Fitting a nanobody to a bacterial lipoprotein

How does a binder grip a surface where charged side chains lie among greasy ones? This site, on a bacterial periplasmic or secreted lipoprotein, spans strands, a loop and a helical patch. Covering its hydrocarbon can pay, but any charge drawn out of water needs a polar partner.

Target sequence: MKPISGKELSRAVERRGWELLRVAGSHHIYGKQGSVVRLSIPIHGNTPLKTGLLRHLMKMAEVGEDEI

Starting nanobody (VHH) sequence: EVQLVESGGGLVQPGGSLRLSCAASGFTFSDYAMSWVRQAPGKGLEWVATILADGSRPYYVDSVKGRFTISRDNAKKSLYLQMNSLRAEDTAVYYCARESFAGFLWSALEAIDHRGQGTLVTVSS

Co-folded model of the target and the binder:
């Protein structure tokens, strides 16, 4: 899996129709029409997300590796 | 103290309309996204709709889209749900809910930190 930052993941989920609802500290909170799901993406400059968190966020957002 | 008080529930025939209201106090209403959630008899909570703090964007579960309209009036610290074309499956207790985005969250339901006592909507012939 390619290591990416929270900023890079945010762009990928935005392309899939997720919209920023609020910023809470370092966390950017996303939602999507029709979905009860919330994505909480930590943003720490260009620091890559931990692999386990990245996989989980991608699964919840339905974002494939070819989209990052 | 955070308070959310729902009103406007009642008995209505299928195809009818109701308008729910929620009076908020004890917090800066305009800082929070707000939601309606509902609980049908014997079932768990279901997310219905969310509106952003500034009122700019509403979000709906697919089953109510086109029939329900969430709105807010930040000056009056009030949240509303206009429900049209009601169906029997809309029968539930409806709760006004405040969304908090602290920490890790996976759903709008997990984001709720306060909800009111609820108002009952019964849709029956």
């Amino acid at each position: 899996m390619k290591p990416i930052s929270g900023k890079e993941l945010s762009r990928a989920v935005e392309r899939r129709g997720w919209e920023l609802l609020r910023v809470a500290g370092s966390h950017h909170i996303y939602g999507k029409q029709g979905s009860v799901v919330r994505l909480s993406i930590p943003i720490h400059g260009n620091t890559p997300l931990k692999t386990g968190l990245l996989r989980h966020l991608m699964k919840m957002a339905e974002v494939g590796e070819d989209e990052i | 103290e955070v308070q959310l008080v729902e009103s406007g529930g009642g008995l209505v025939q299928p195809g009818g309309s109701l308008r729910l209201s929620c009076a908020a106090s004890g917090f800066t209403f305009s800082d929070y996204a707000m939601s309606w959630v509902r609980q049908a008899p014997g079932k768990g909570l279901e997310w219905v709709a969310t509106i952003l703090a500034d009122g700019s964007r509403p979000y709906y579960v697919d089953s109510v889209k086109g029939r329900f309209t969430i709105s807010r009036d930040n000056a009056k610290k009030s949240l509303y749900l206009q429900m049209n074309s009601l169906r029997a499956e809309d029968t539930a207790v409806y709760y006004c809910a405040r969304e908090s985005f602290a920490g890790f969250l996976w759903s709008a339901l997990e984001a709720i930190d306060h909800r009111g006592q609820g108002t009952l909507v019964t849709v029956s012939s």

Every structure and binding outcome here comes from computation, not experiment. Residues are numbered sequentially along each chain, without an antibody scheme. Each candidate adds a mutation to the parent, the best binder so far, and is compared with it.

Problem: How does p.Ser107Lys affect the thermodynamic favourability of binding?

Solution: It is predicted to fall sharply. In the parent, Ser107 of the binding loop CDR3 rests against target Val36. With lysine, the complex cannot be modelled reliably, so a poor fit for the long, charged chain is only an inference.

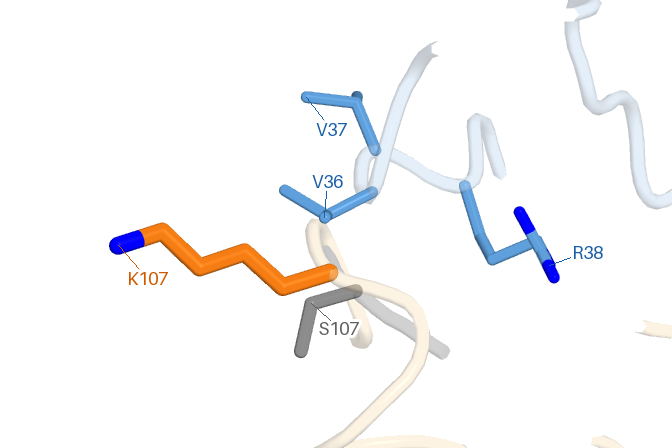
The p.Ser107Lys site, with the old side chain gray, the new one orange, and target Val36, Val37 and Arg38 blue. Here and below, any dashes link polar atoms that lie close in one sampled model; some don't hold up in repeat predictions, and the text doesn't count them.

Problem: Is p.Ser107Glu likely to harm binding?

Solution: Yes, severe harm is predicted. Serine's contact with target Val36 again gives way to an uncertain binding arrangement. Since both charges fail, the sign of the charge is probably not the issue.

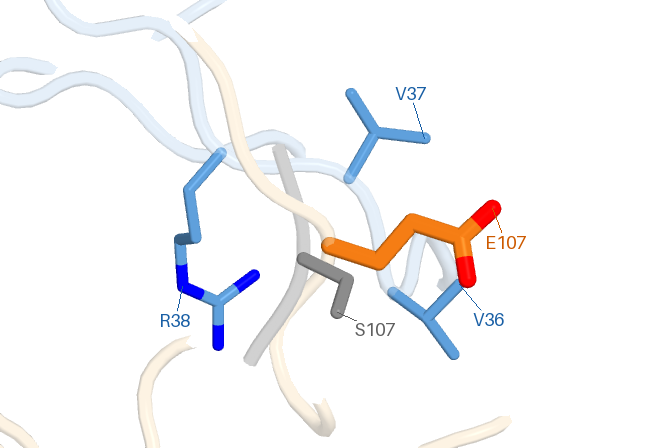
Mutation p.Ser107Glu beside target Val36, Val37 and Arg38.

Problem: A colleague thinks the p.Leu109Val candidate binds more poorly than the parent. Do you agree?

Solution: Yes, it is predicted to bind less well. Either side chain at this CDR3 position only grazes target Val36, and binder Phe104 even gains contact with target Pro42. The contacts do not explain the loss.

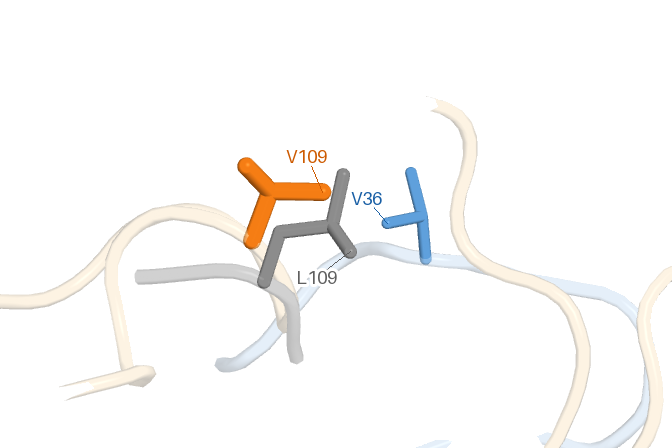
Mutation p.Leu109Val beside target Val36.

Problem: How does the p.Trp106Lys candidate compare with the parent?

Solution: It is predicted to underperform badly. Trp106 in CDR3 pairs its backbone with that of target Arg38 and lays its rings against target His56, Leu57 and Met60. The lysine candidate finds no dependable placement. It may give up that packing without compensation while bringing a positive charge near the arginine.

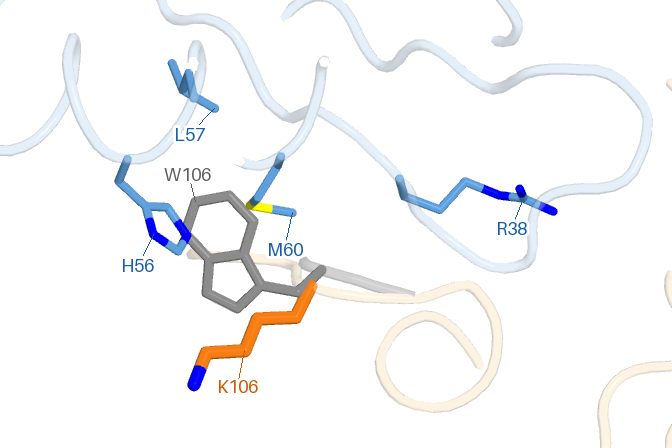
Mutation p.Trp106Lys with target Arg38, His56, Leu57 and Met60.

Problem: How does p.Leu105Tyr look for binding?

Solution: Promising: predicted binding improves. Leu105 in CDR3 hardly reaches target Arg38 and Ser40, whereas tyrosine lies against Arg38 and hydrogen-bonds to target Arg22. A flat ring with a polar tip plausibly suits these arginines. Binder Arg57 also gains a hydrogen bond to the backbone of target Leu20. This candidate becomes the parent.

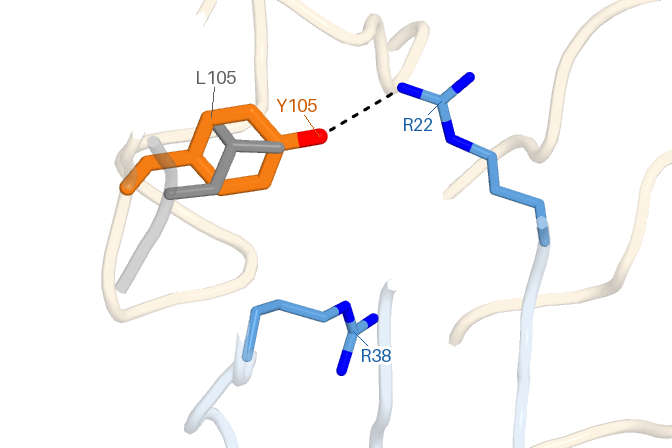
Mutation p.Leu105Tyr with target Arg22 and Arg38.

Problem: Weaker or stronger: the binder with p.Phe104Ile?

Solution: Neither; predicted binding is about the same. Phe104 in CDR3 touches target His27, Ser40 and Leu53, while isoleucine keeps only His27. The ring's extra reach seems to add little. The parent keeps phenylalanine.

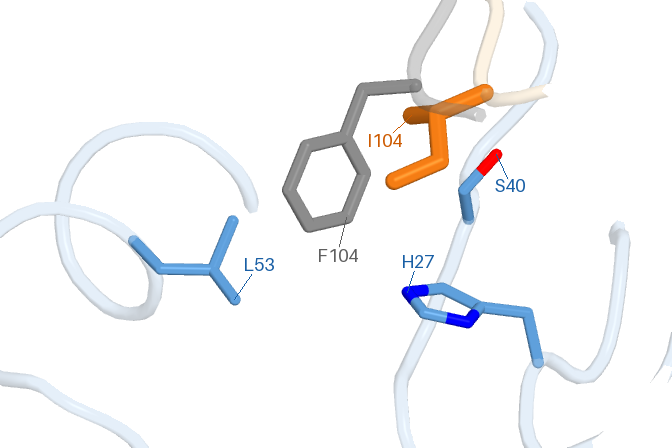
Mutation p.Phe104Ile with target His27, Ser40 and Leu53.

Problem: What does p.Glu99Tyr do to the favourability of binding?

Solution: The computed favourability drops steeply. Glu99 in CDR3 forms a salt bridge with target Arg38, and with tyrosine no trustworthy complex emerges. A neutral side chain cannot balance the arginine's charge, which is a likely cause.

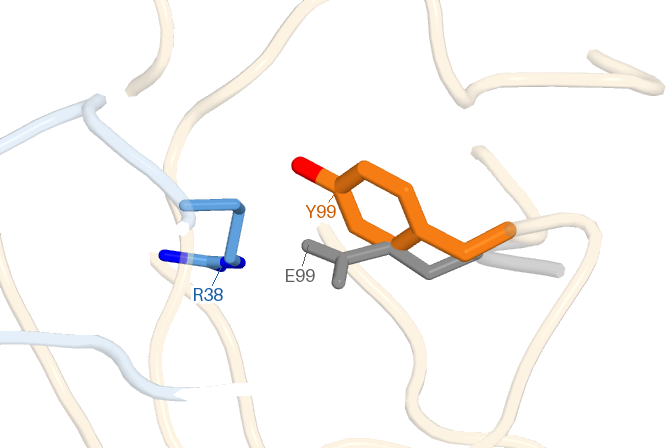
Mutation p.Glu99Tyr, laid onto the parent's pose, beside target Arg38.

Problem: Is p.Trp106Ser likely to be harmful?

Solution: Yes, it is predicted to be very harmful. Serine keeps the backbone hydrogen bond with target Arg38 but loses tryptophan's packing against target Leu53, His56, Leu57 and Met60. Backbone pairing apparently does not suffice when nothing replaces the side chain's hold on the helical patch.

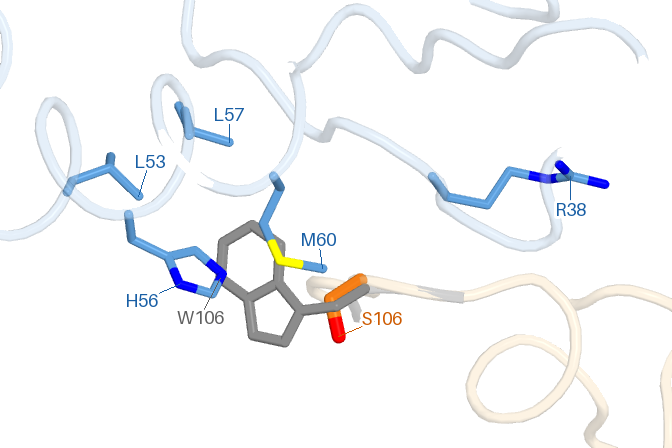
Mutation p.Trp106Ser with target Arg38, Leu53, His56, Leu57 and Met60.

Problem: Your colleague expects p.Phe101Ala to weaken binding relative to the parent. What is your opinion?

Solution: On the contrary, binding is predicted to strengthen. Phe101 in CDR3 leans on target Arg22 and Ile29; alanine instead hydrogen-bonds to Arg22 through its backbone. The backbones of binder Ala102 and Gly103 also gain hydrogen bonds, to target Arg22 and Ser40 respectively. Removing the ring may let the loop settle against the strands. The mutation is carried forward.

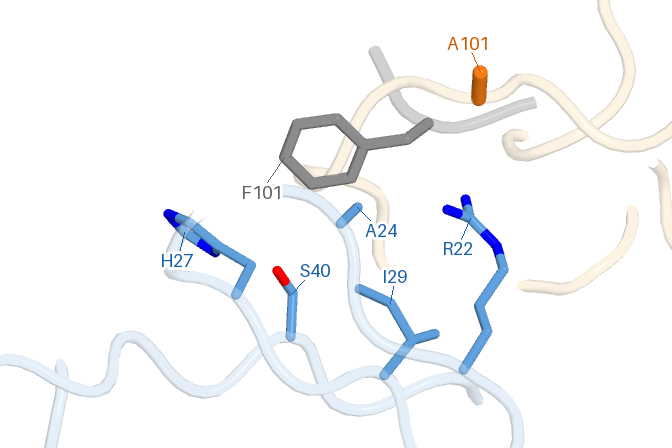
Mutation p.Phe101Ala with target Arg22, Ala24, His27, Ile29 and Ser40.

Problem: How do you rate p.Gly103Leu against the parent?

Solution: It is expected to fall far short. The backbone of Gly103 in CDR3 hydrogen-bonds to target His27 and Ser40. Leucine keeps the Ser40 bond but trades the other for packing against target Ala24 and His27, while binder Trp106 loses touch with target Leu53. The added bulk, or the loss of glycine's flexibility, probably shifts the loop.

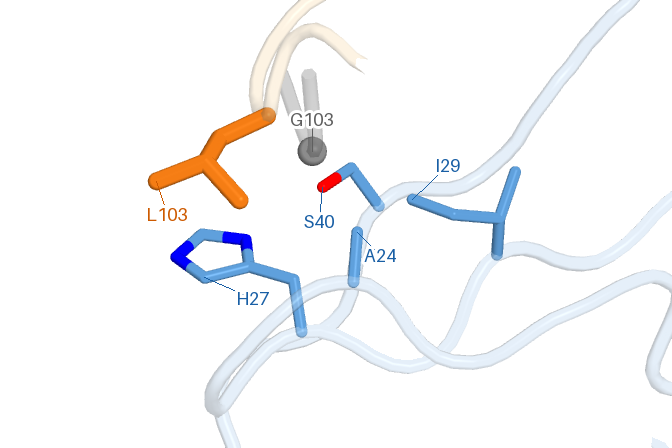
Mutation p.Gly103Leu with target Ala24, His27, Ile29 and Ser40.

Problem: What is the outlook for binding with p.Tyr59Ser?

Solution: Very poor; modelled binding deteriorates greatly. Tyr59 in CDR2 hydrogen-bonds to target Glu19 and nestles against it and target Leu21, Lys32 and Gln33. The serine candidate cannot be placed with any certainty. Its short side chain presumably leaves this patch uncovered.

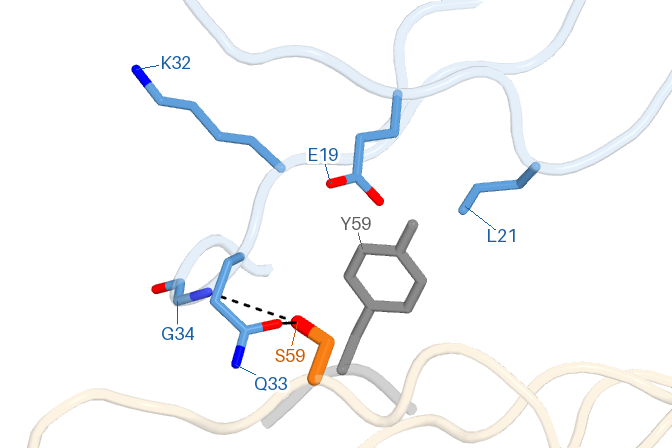
Mutation p.Tyr59Ser with target Glu19, Leu21, Lys32, Gln33 and Gly34.

Problem: Weaker or stronger: the binder with p.Ala33Leu?

Solution: Stronger, by prediction. Ala33 in CDR1 makes no lasting contact, but leucine reaches target Leu21 and Arg22, plausibly burying the hydrocarbon of both. Elsewhere, binder Leu109 settles onto target Val36, and binder Arg57 loses its bond to the backbone of target Leu20. This candidate becomes the parent.

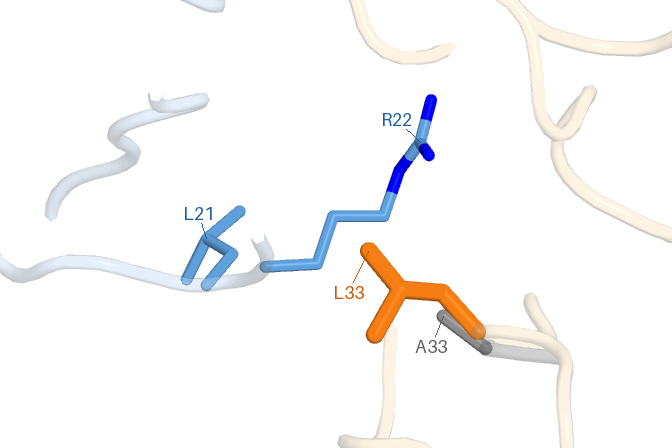
Mutation p.Ala33Leu with target Leu21 and Arg22.

Problem: How is the favourability of binding affected by p.Trp106Glu?

Solution: It is predicted to be essentially unaffected. Glutamate keeps the backbone pairing with target Arg38. In place of tryptophan's packing on target Leu53, His56 and Leu57, it hydrogen-bonds to His56 and touches target Met60. Target Arg22 swaps a backbone partner, binder Ala102 for Gly103, and binder Tyr105 loses contact with target Ile29.

A polar hold on the helix may thus substitute for a greasy one, although lysine and serine were tried in earlier parents, so the comparison is imperfect. The parent keeps tryptophan.

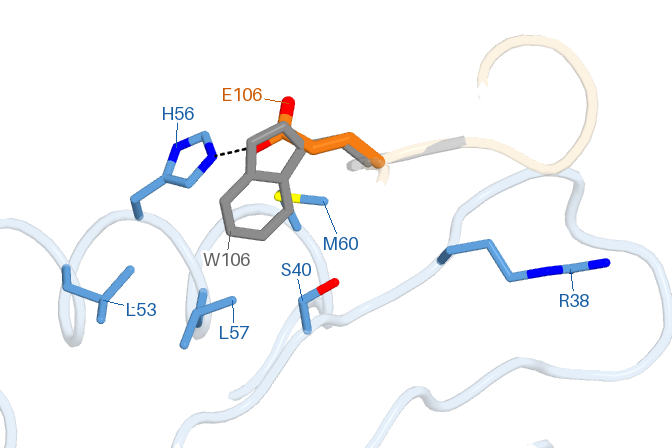
Mutation p.Trp106Glu with target Arg38, Ser40, Leu53, His56, Leu57 and Met60.

Problem: Is p.Ser107Ala likely to harm binding?

Solution: Yes, a large loss is predicted. Alanine touches target Val36 as serine does, but binder Ala101, Ala102 and Tyr105 all lose their hydrogen bonds to target Arg22. Binder Phe104 gains backbone pairing with target Ser40 and contact with target Pro42 and Leu53, evidently too little to compensate. Since small and large replacements alike fail, serine itself may help hold CDR3 in shape.

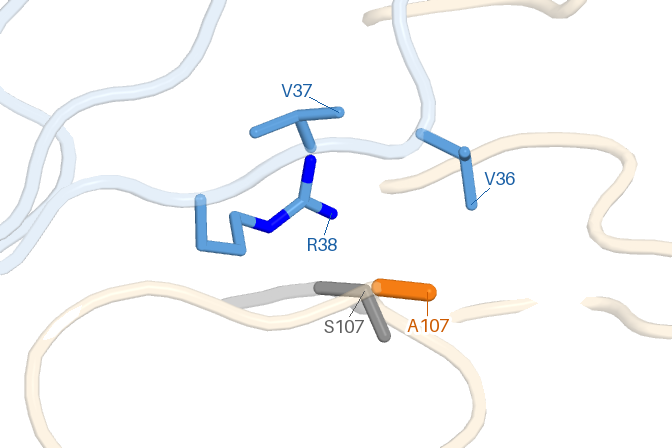
Mutation p.Ser107Ala beside target Val36, Val37 and Arg38.

Problem: Is it true, as a colleague suspects, that the p.Glu99Ala candidate binds more poorly than the parent?

Solution: Yes, far more poorly in the prediction. Alanine cannot form glutamate's salt bridge with target Arg38, and the modelled complex becomes unreliable. Tyrosine and alanine differ greatly in size, so the missing negative charge is the likely common cause.

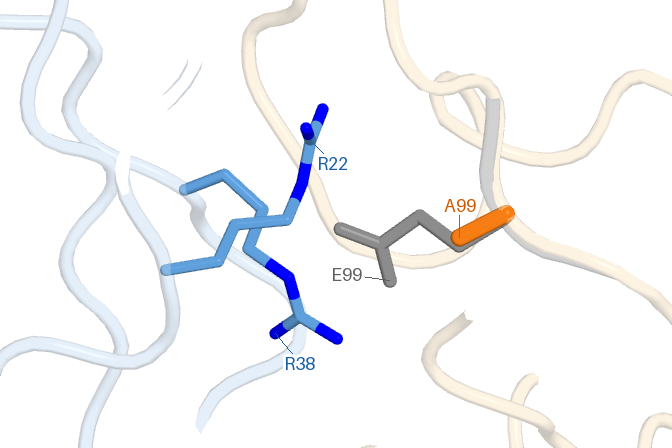
Mutation p.Glu99Ala, laid onto the parent's pose, with target Arg22 and Arg38.

Problem: How does p.Tyr59Phe measure up to the parent?

Solution: It is predicted to roughly match it. Phenylalanine loses the hydrogen bond to target Glu19 but still covers that residue and target Leu21, Lys32 and Gln33. Taken with the serine result, this suggests that the ring matters more than the hydroxyl. The parent is unchanged.

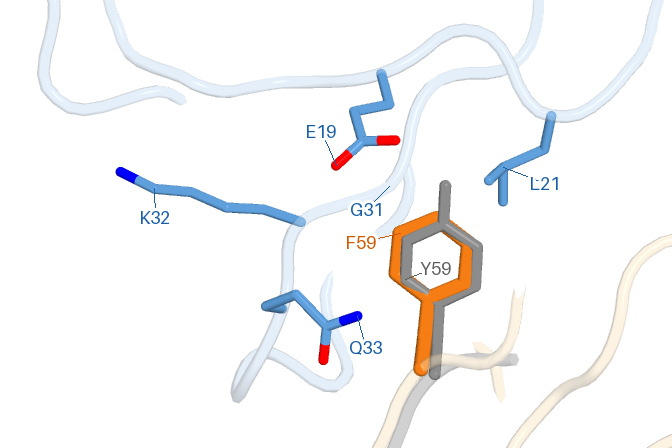
Mutation p.Tyr59Phe with target Glu19, Leu21, Gly31, Lys32 and Gln33.

The best design overall carries p.Leu105Tyr, p.Phe101Ala and p.Ala33Leu. Its interface is modelled with confidence, and it is predicted to bind far better than the starting nanobody.

Final sequence: EVQLVESGGGLVQPGGSLRLSCAASGFTFSDYLMSWVRQAPGKGLEWVATILADGSRPYYVDSVKGRFTISRDNAKKSLYLQMNSLRAEDTAVYYCARESAAGFYWSALEAIDHRGQGTLVTVSS

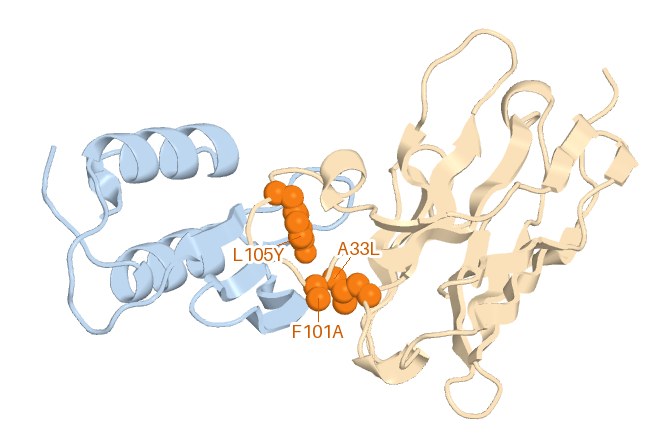
The whole final complex, target pale blue and binder pale orange, with the mutated binder side chains Leu33, Ala101 and Tyr105 as orange spheres.

What, then, does this target want? The predictions favour partners for its Arg22 and Arg38: glutamate at binder position 99, tyrosine at 105, and a CDR3 backbone that can approach closely, with alanine at 101, glycine at 103 and serine at 107. Around target Leu21, they favour leucine at binder position 33 and an aromatic ring at 59. Binder position 106 needs a side chain that engages the helical patch, as tryptophan does by packing and glutamate by hydrogen bonding. Binder position 104 accepts phenylalanine or isoleucine, while 109 prefers leucine to valine.

In the binder, the predictions argue against neutralising Glu99, replacing Ser107, adding bulk at Gly103, removing the ring at 59, or putting lysine or serine at 106.